Side-chain chemistry at a binder interface with a Selenomonas hemerythrin domain

The site on this hemerythrin domain-containing protein from Selenomonas poses a problem of mixed chemistry. Its largely helical surface sets small and aliphatic residues among acidic, basic and polar ones, so a binder must cover nonpolar patches while accommodating the groups that border them.

The target sequence is: MYLELLVDHHTSIHSLLKQLSAFTSASMLAANAEEASRAISRLAGLLTVHLAAEDKFLYPSLARSEDEHIRTTAARFDEEMGHLASAFLSYKDAWMTPTKIRQNPAACLDATKEVLAALQERLGREDAQLYPLLQD

The starting design, an 86-residue minibinder, is: SRRSRRELLRELRRLIRAAKNPKKRREALRKLWRLFGDIVGESFAGENRDIIREIIKIFEEIKEEYKDDPELAEIMDGMIEILRDL

Co-folded model of the target and the binder:
Amino acid sequence: MYLELLVDHHTSIHSLLKQLSAFTSASMLAANAEEASRAISRLAGLLTVHLAAEDKFLYPSLARSEDEHIRTTAARFDEEMGHLASAFLSYKDAWMTPTKIRQNPAACLDATKEVLAALQERLGREDAQLYPLLQD
Amino acid sequence: SRRSRRELLRELRRLIRAAKNPKKRREALRKLWRLFGDIVGESFAGENRDIIREIIKIFEEIKEEYKDDPELAEIMDGMIEILRDL
């Protein structure tokens, strides 16, 4: 039950990453700071709920698996998620208002590219390496 | 545009009620998770702490209605814990 919900979260998160990736220049971010900040806020909310759902439902279940490969894979993903979550919280706090985006849109662009790359890489690994181990 | 607090609470109650119906439960839970993420995101953008408390109350109010369904209860209890950690 919860795996299908987690996969649905990935679809929604990917959609928001795509929306944010459409801001390709500092001038676009400055001109569209309200829209960008709303996308960042929605991404923050969905990601927070998604990570909490993985922590409460996914990783405890995987830690009890009889398969050592599953347990080892899950432990590696869980440790890496802690670093990603911390980096994303810093990003959200820096850029979640239009005023902050307008004050330094070039820095916002650079930070956004870093966060998008990290999240896209992580979600891709979950889809390719973690979630298939759970499906029948 | 932004949803009023009252409209948000009505939608949450509607989805929680739909989740009690086994035939509608999976779809209701998908919508609930999406709405929940949107609420949390809006709370980051503003001072919506009261809304989070009210959502916890709604989940706790209806807990008696689903506690005989272990699968639904596990999911609903998990949602409450997520809200409390916010």

All structures and binding changes described here are computed, not measured. The binder meets the target through its second helix (including positions 26 to 45) and its fourth (including 71 to 85). Each candidate is compared with the baseline, the best design up to that point, and every mutation is in the binder.

Introduced into the starting design, V40A/G41S is a neutral change for predicted binding. Binder Val40 rests against target Gly45, Thr48 and Val49, whereas alanine reaches only Gly45. The new serine hydrogen-bonds to target Ser41, including its backbone. The polar gain may offset the lost packing, and the baseline stands.

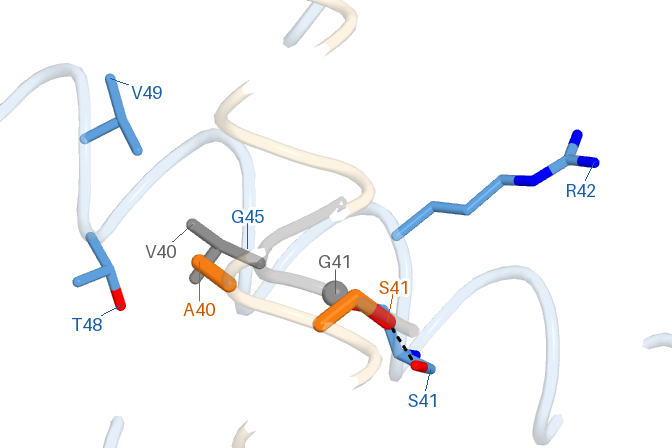
V40A/G41S near target Ser41, Gly45, Thr48 and Val49, with old side chains in gray, new ones in orange and target residues in blue. The close-ups each come from a single predicted structure, whose polar contacts are dashed; only those that persist from model to model count as bonds in the text.

Under L29A/D85E, predicted affinity stays about level. Shortening binder Leu29 removes its contact with target Leu5, while glutamate at 85 preserves the salt bridge that aspartate makes with target Lys56. That pairing evidently accepts either acid length. Neither mutation is kept.

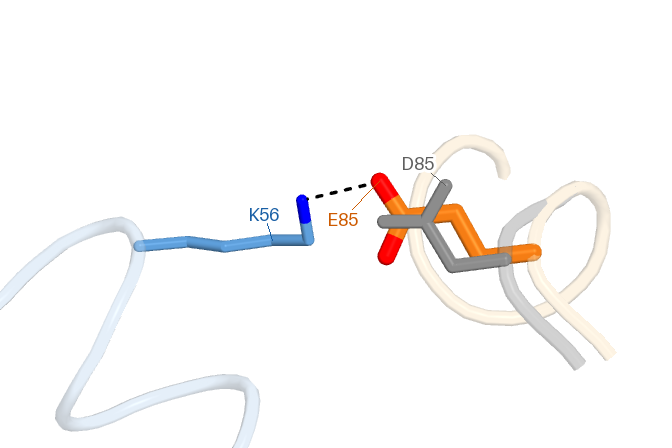
D85E beside target Lys56.

R30K/A45M renders the binder more potent in the model. Binder Arg30 only grazes target Leu5 and Asp8, but lysine lies against Asp8. Methionine extends position 45 from a marginal contact with target Ser41 to packing on Ser41 and Met96, plausibly because its flexible, nonpolar chain reaches surface that alanine cannot. Elsewhere, binder Arg34 gains a salt bridge to target Asp8, and binder Trp33 adds contacts with target Tyr2 and His9, while binder Glu81 stops packing on target Lys56. Both mutations enter the baseline, their separate contributions unresolved.

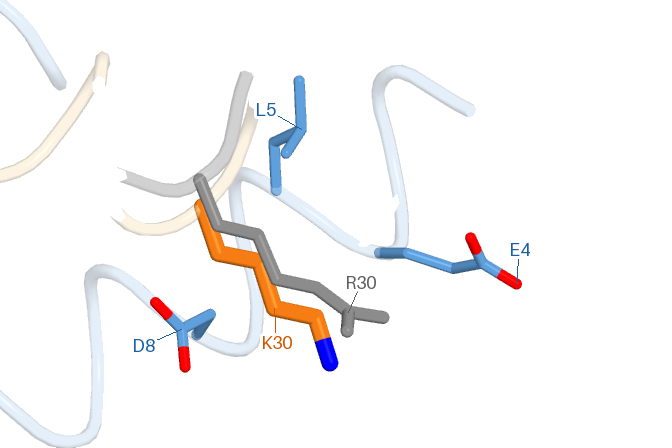
R30K with target Glu4, Leu5 and Asp8.

Introduced into this baseline, I82Y/L86Q is a major setback for predicted binding. Binder Ile82 sits on target Ala52, Ala53 and Phe57, while the terminal Leu86 hardly reaches target Thr48. The candidate has no reliably modelled binding arrangement and is dropped. Tyrosine may fit poorly on a patch suited to a compact aliphatic group, although the glutamine could also contribute.

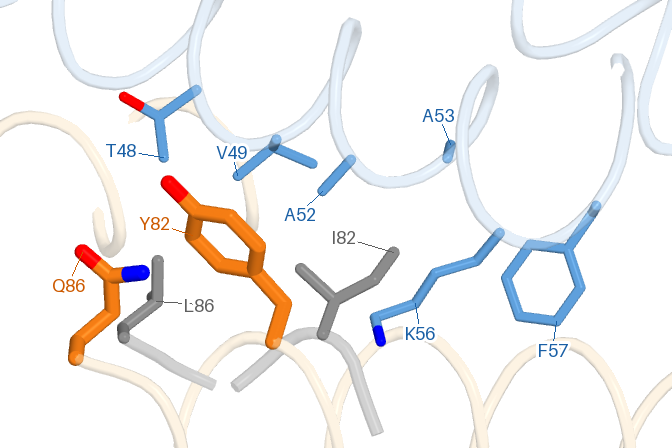
I82Y/L86Q laid onto the baseline pose, near target Thr48, Ala52, Ala53 and Phe57.

Under W33N/G78L, computed affinity rises sharply. Binder Trp33 spans target Tyr2, Leu5, His9, Val49 and Ala53, with a backbone hydrogen bond to His9. The smaller asparagine retains only Leu5 and His9 and hydrogen-bonds to the histidine. Position 78, a glycine that scarcely meets the target, becomes a leucine covering target Ala52, Ala53, Lys56 and Phe57.

Nonpolar coverage around target Ala53 thus passes to Leu78, as binder Ile82 also leaves that residue and binder Val40 leaves target Val49. Binder Arg25 and Glu74 now lie against target Met1 and Phe57, respectively. Glu74 loses a backbone hydrogen bond to target Tyr2, and binder Glu81 forms a salt bridge with target Lys56. Removing the indole may make room for the leucine, but neither mutation is tested alone. The pair is carried forward.

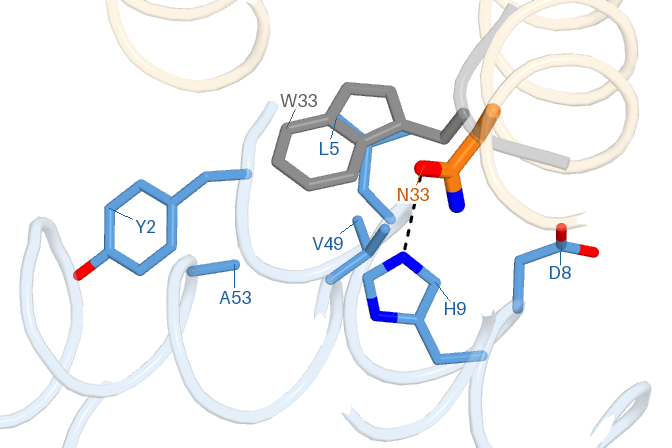
W33N with target Tyr2, Leu5, His9, Val49 and Ala53.

G41A/E42A renders the binder far less potent by prediction. A backbone hydrogen bond between binder Gly41 and target Ser41 gives way to simple packing by alanine, and position 42 loses its faint contact with the same serine. Losing the hydrogen bond is a possible cause, consistent with the tolerated G41S, which forms such bonds on an earlier baseline. The pair is discarded.

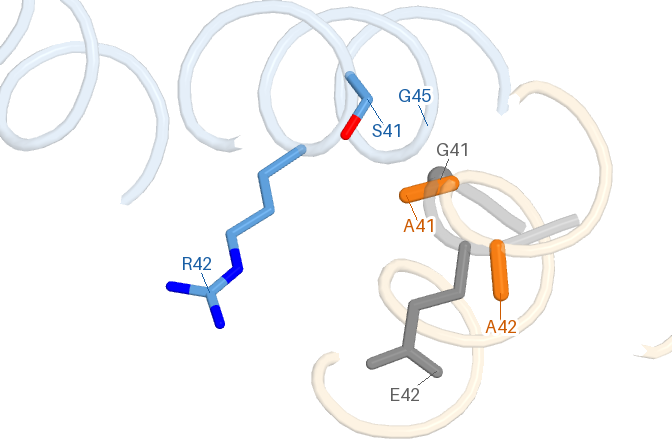
G41A/E42A near target Ser41, Arg42 and Gly45.

Introduced together, R26A/F36W is a severe setback for modelled binding. In the baseline, binder Arg26 pairs with target Glu4 and binder Phe36 rests on target Val49. The candidate yields no dependable pose and is not kept. Alanine may leave position 26 too short to engage the target, or tryptophan may crowd the space by Val49.

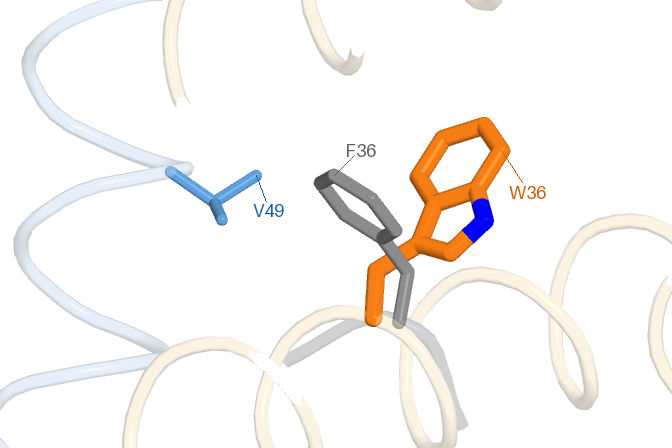
F36W beside target Val49.

Under F36I/E42A, predicted affinity falls. Isoleucine barely reaches the target Val49 that binder Phe36 covers, while position 42 stays at the fringe of target Ser41. The shorter, branched side chain probably cannot replace the ring, though the shared E42A may contribute both here and alongside G41A. The baseline is unchanged.

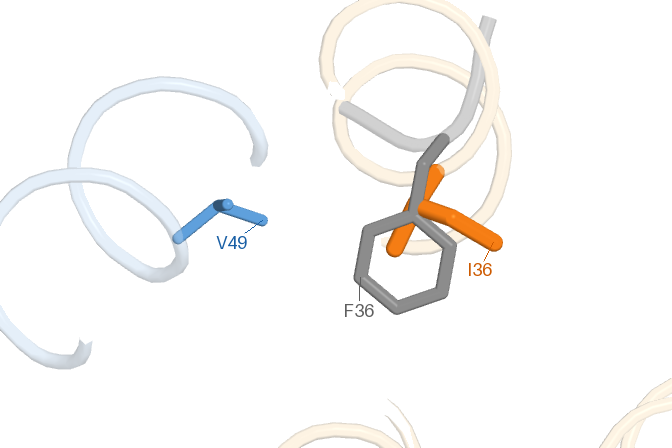
F36I beside target Val49.

E42L/D77G renders the binder less potent in the calculation and is set aside. Binder Glu42 and Asp77 only brush target Ser41 and Lys56, respectively, and their replacements hold no steady contact. Binder Glu74 gains a hydrogen bond to target Tyr2. These contacts do not explain the decline, which might instead reflect glycine destabilizing the fourth helix.

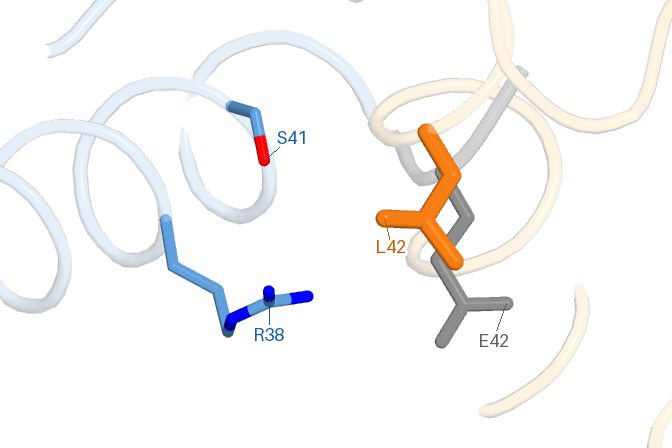
E42L near target Arg38 and Ser41.

Introduced into the baseline, R34K/D38P is a large setback for expected binding. Lysine fails to maintain the salt bridge from binder Arg34 to target Asp8, and proline loses the slight contact of binder Asp38 with target Arg42. Binder Glu74 again bonds to target Tyr2. Proline lacks the amide hydrogen a helix needs, so distortion of the second helix is a plausible cause. Neither mutation is retained.

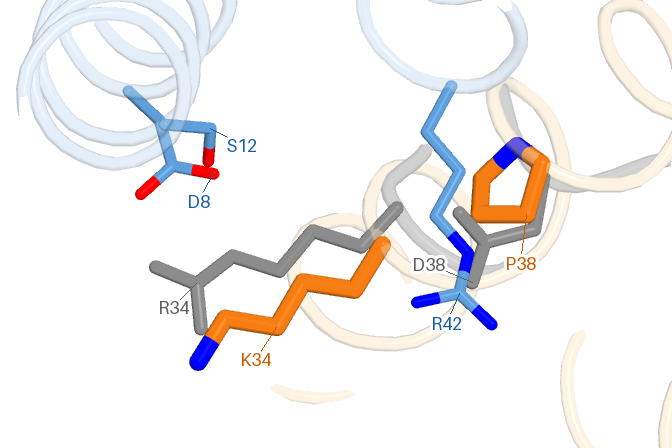
R34K/D38P near target Asp8, Ser12 and Arg42.

Under E42G/E81R, modelled affinity hardly moves, and the baseline stays. Position 42 remains marginal to target Ser41, while the salt bridge from binder Glu81 to target Lys56 is replaced by two nearby positive charges. The tolerance suggests that this ion pair contributes little, perhaps because water screens it. The glutamate at 42 also appears dispensable.

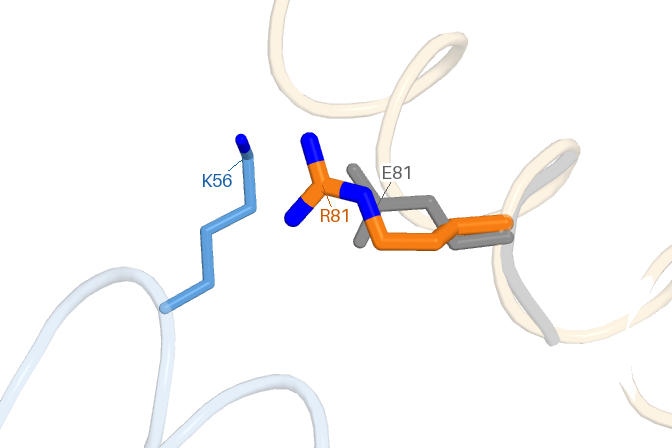
E81R beside target Lys56.

K30R/G41R renders the binder less potent, as predicted by the model. Restoring arginine at 30 converts packing on target Asp8 into a salt bridge. Arginine at 41 lies against target Ser41 and Arg42 but lacks the backbone hydrogen bond of binder Gly41. As with alanine, losing that bond may outweigh added packing, although K30R cannot be excluded as a cause. The pair is not adopted.

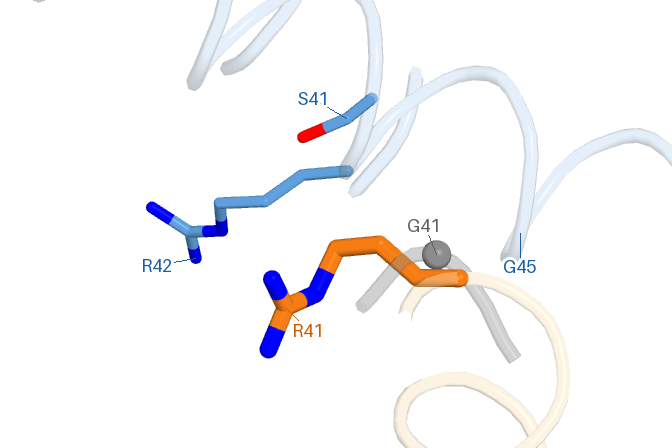
G41R with target Ser41, Arg42 and Gly45.

Introduced jointly, E42R/I82N is a steep setback for predicted binding. Binder Glu42 is peripheral to target Ser41, whereas binder Ile82 now covers target Val49 and Ala52. No credible pose emerges, and the candidate is dropped. Both tyrosine and asparagine at 82 accompany this result, suggesting a need for an aliphatic side chain, though each comes with a second mutation.

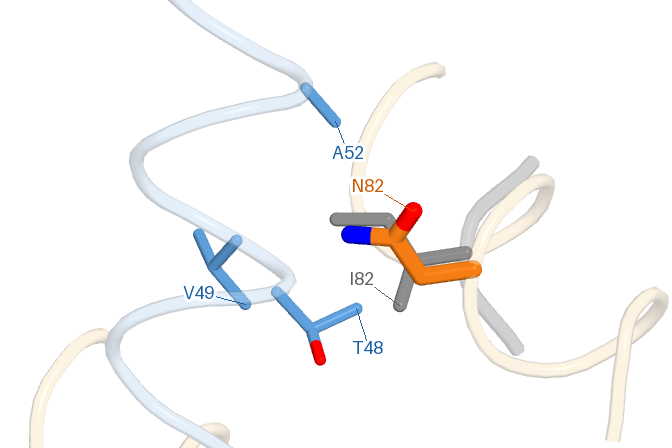
I82N near target Thr48, Val49 and Ala52.

Under R34A/E71D, computed affinity is essentially unchanged. Alanine removes the salt bridge from binder Arg34 to target Asp8, and aspartate at 71 keeps the glutamate's contact with target Met1. Binder Leu29 settles onto target Leu5, while binder Asn33 stops packing on target His9. The bridge appears expendable, which points further toward proline as the problem in R34K/D38P. The baseline is retained.

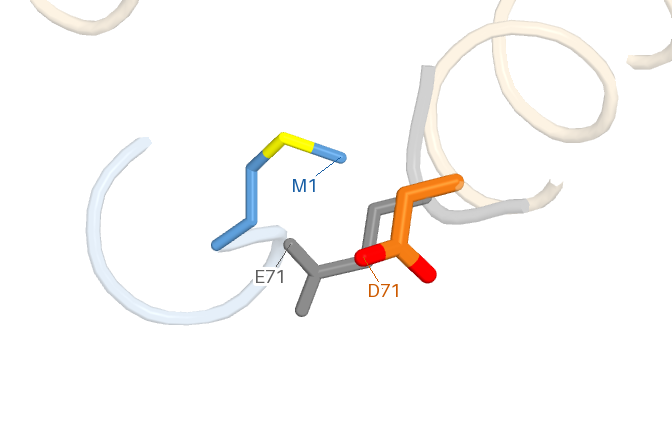
E71D beside target Met1.

D38Y/E71L renders the binder neither more nor less potent in the prediction. Tyrosine lies against target Arg42, which binder Asp38 only skims, and leucine extends position 71 from target Met1 to Tyr2. However, binder Arg25 leaves Met1, and binder Asn33 loses both its packing and its hydrogen bond with target His9. Gains and losses may cancel, and neither mutation is kept.

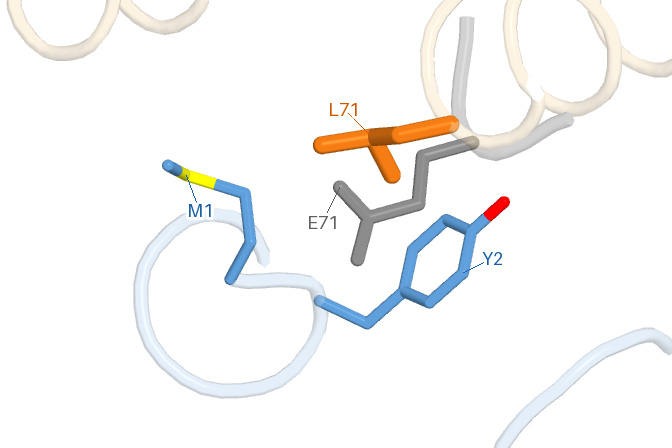
E71L with target Met1 and Tyr2.

Introduced into the baseline, R26L/I75Q is an improvement for predicted binding. Leucine trades the salt bridge between binder Arg26 and target Glu4 for packing on Glu4 and Leu5. Binder Ile75 covers target Met1 and Leu5, whereas glutamine only grazes Leu5 and Phe57. Binder Leu29 also gains contact with Leu5, and binder Arg25 leaves Met1. Nonpolar coverage from the second helix plausibly more than repays the lost contacts, and the charge at 26 appears unnecessary. Both mutations are carried forward.

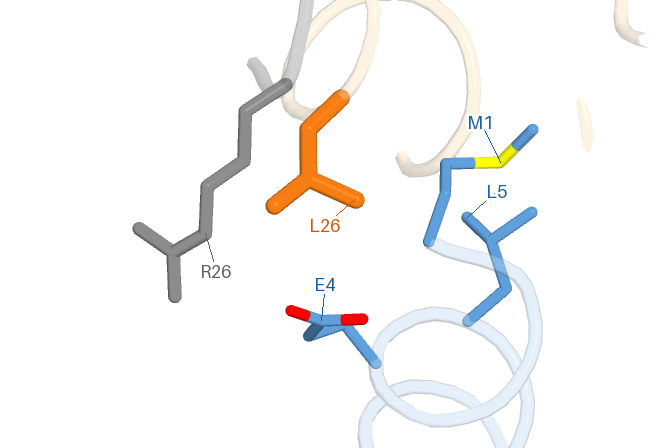
R26L with target Met1, Glu4 and Leu5.

The best design overall carries R26L/R30K/W33N/A45M/I75Q/G78L. Its interface is modelled with confidence, and its predicted binding is far better than that of the starting design.

Its sequence is: SRRSRRELLRELRRLIRAAKNPKKRLEALKKLNRLFGDIVGESFMGENRDIIREIIKIFEEIKEEYKDDPELAEQMDLMIEILRDL

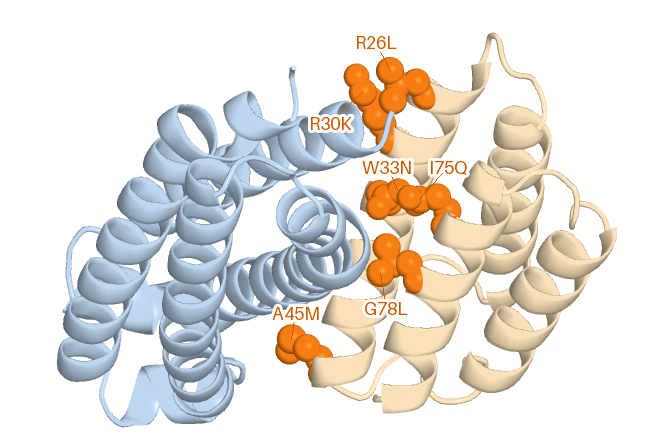
The final complex, with the target in pale blue, the binder in pale orange and side chains that differ from the start as orange spheres.

For this target, the predictions favor nonpolar coverage with a few well-placed polar groups, although paired mutations leave each assignment an inference. Binder Leu26, Leu29 and Lys30 cover the target stretch from Met1 to Asp8, and a small polar Asn33 meets target His9. Binder Phe36, Leu78 and Ile82 supply a medium-sized ring and two aliphatic groups for the patch formed by target Val49, Ala52, Ala53 and Phe57. Binder Val40 lies over target Gly45 and Thr48, while the larger nonpolar Phe44 and Met45 reach target Met96. Position 41 appears best served by a residue that hydrogen-bonds to target Ser41, as glycine does through the backbone.

The predictions place little weight on salt bridges from binder positions 26, 34 and 81, and tolerate varied side chains at 71. They argue against proline at 38, tryptophan or isoleucine at 36, alanine or arginine at 41, tyrosine or asparagine at 82 and, more tentatively, glycine at 77.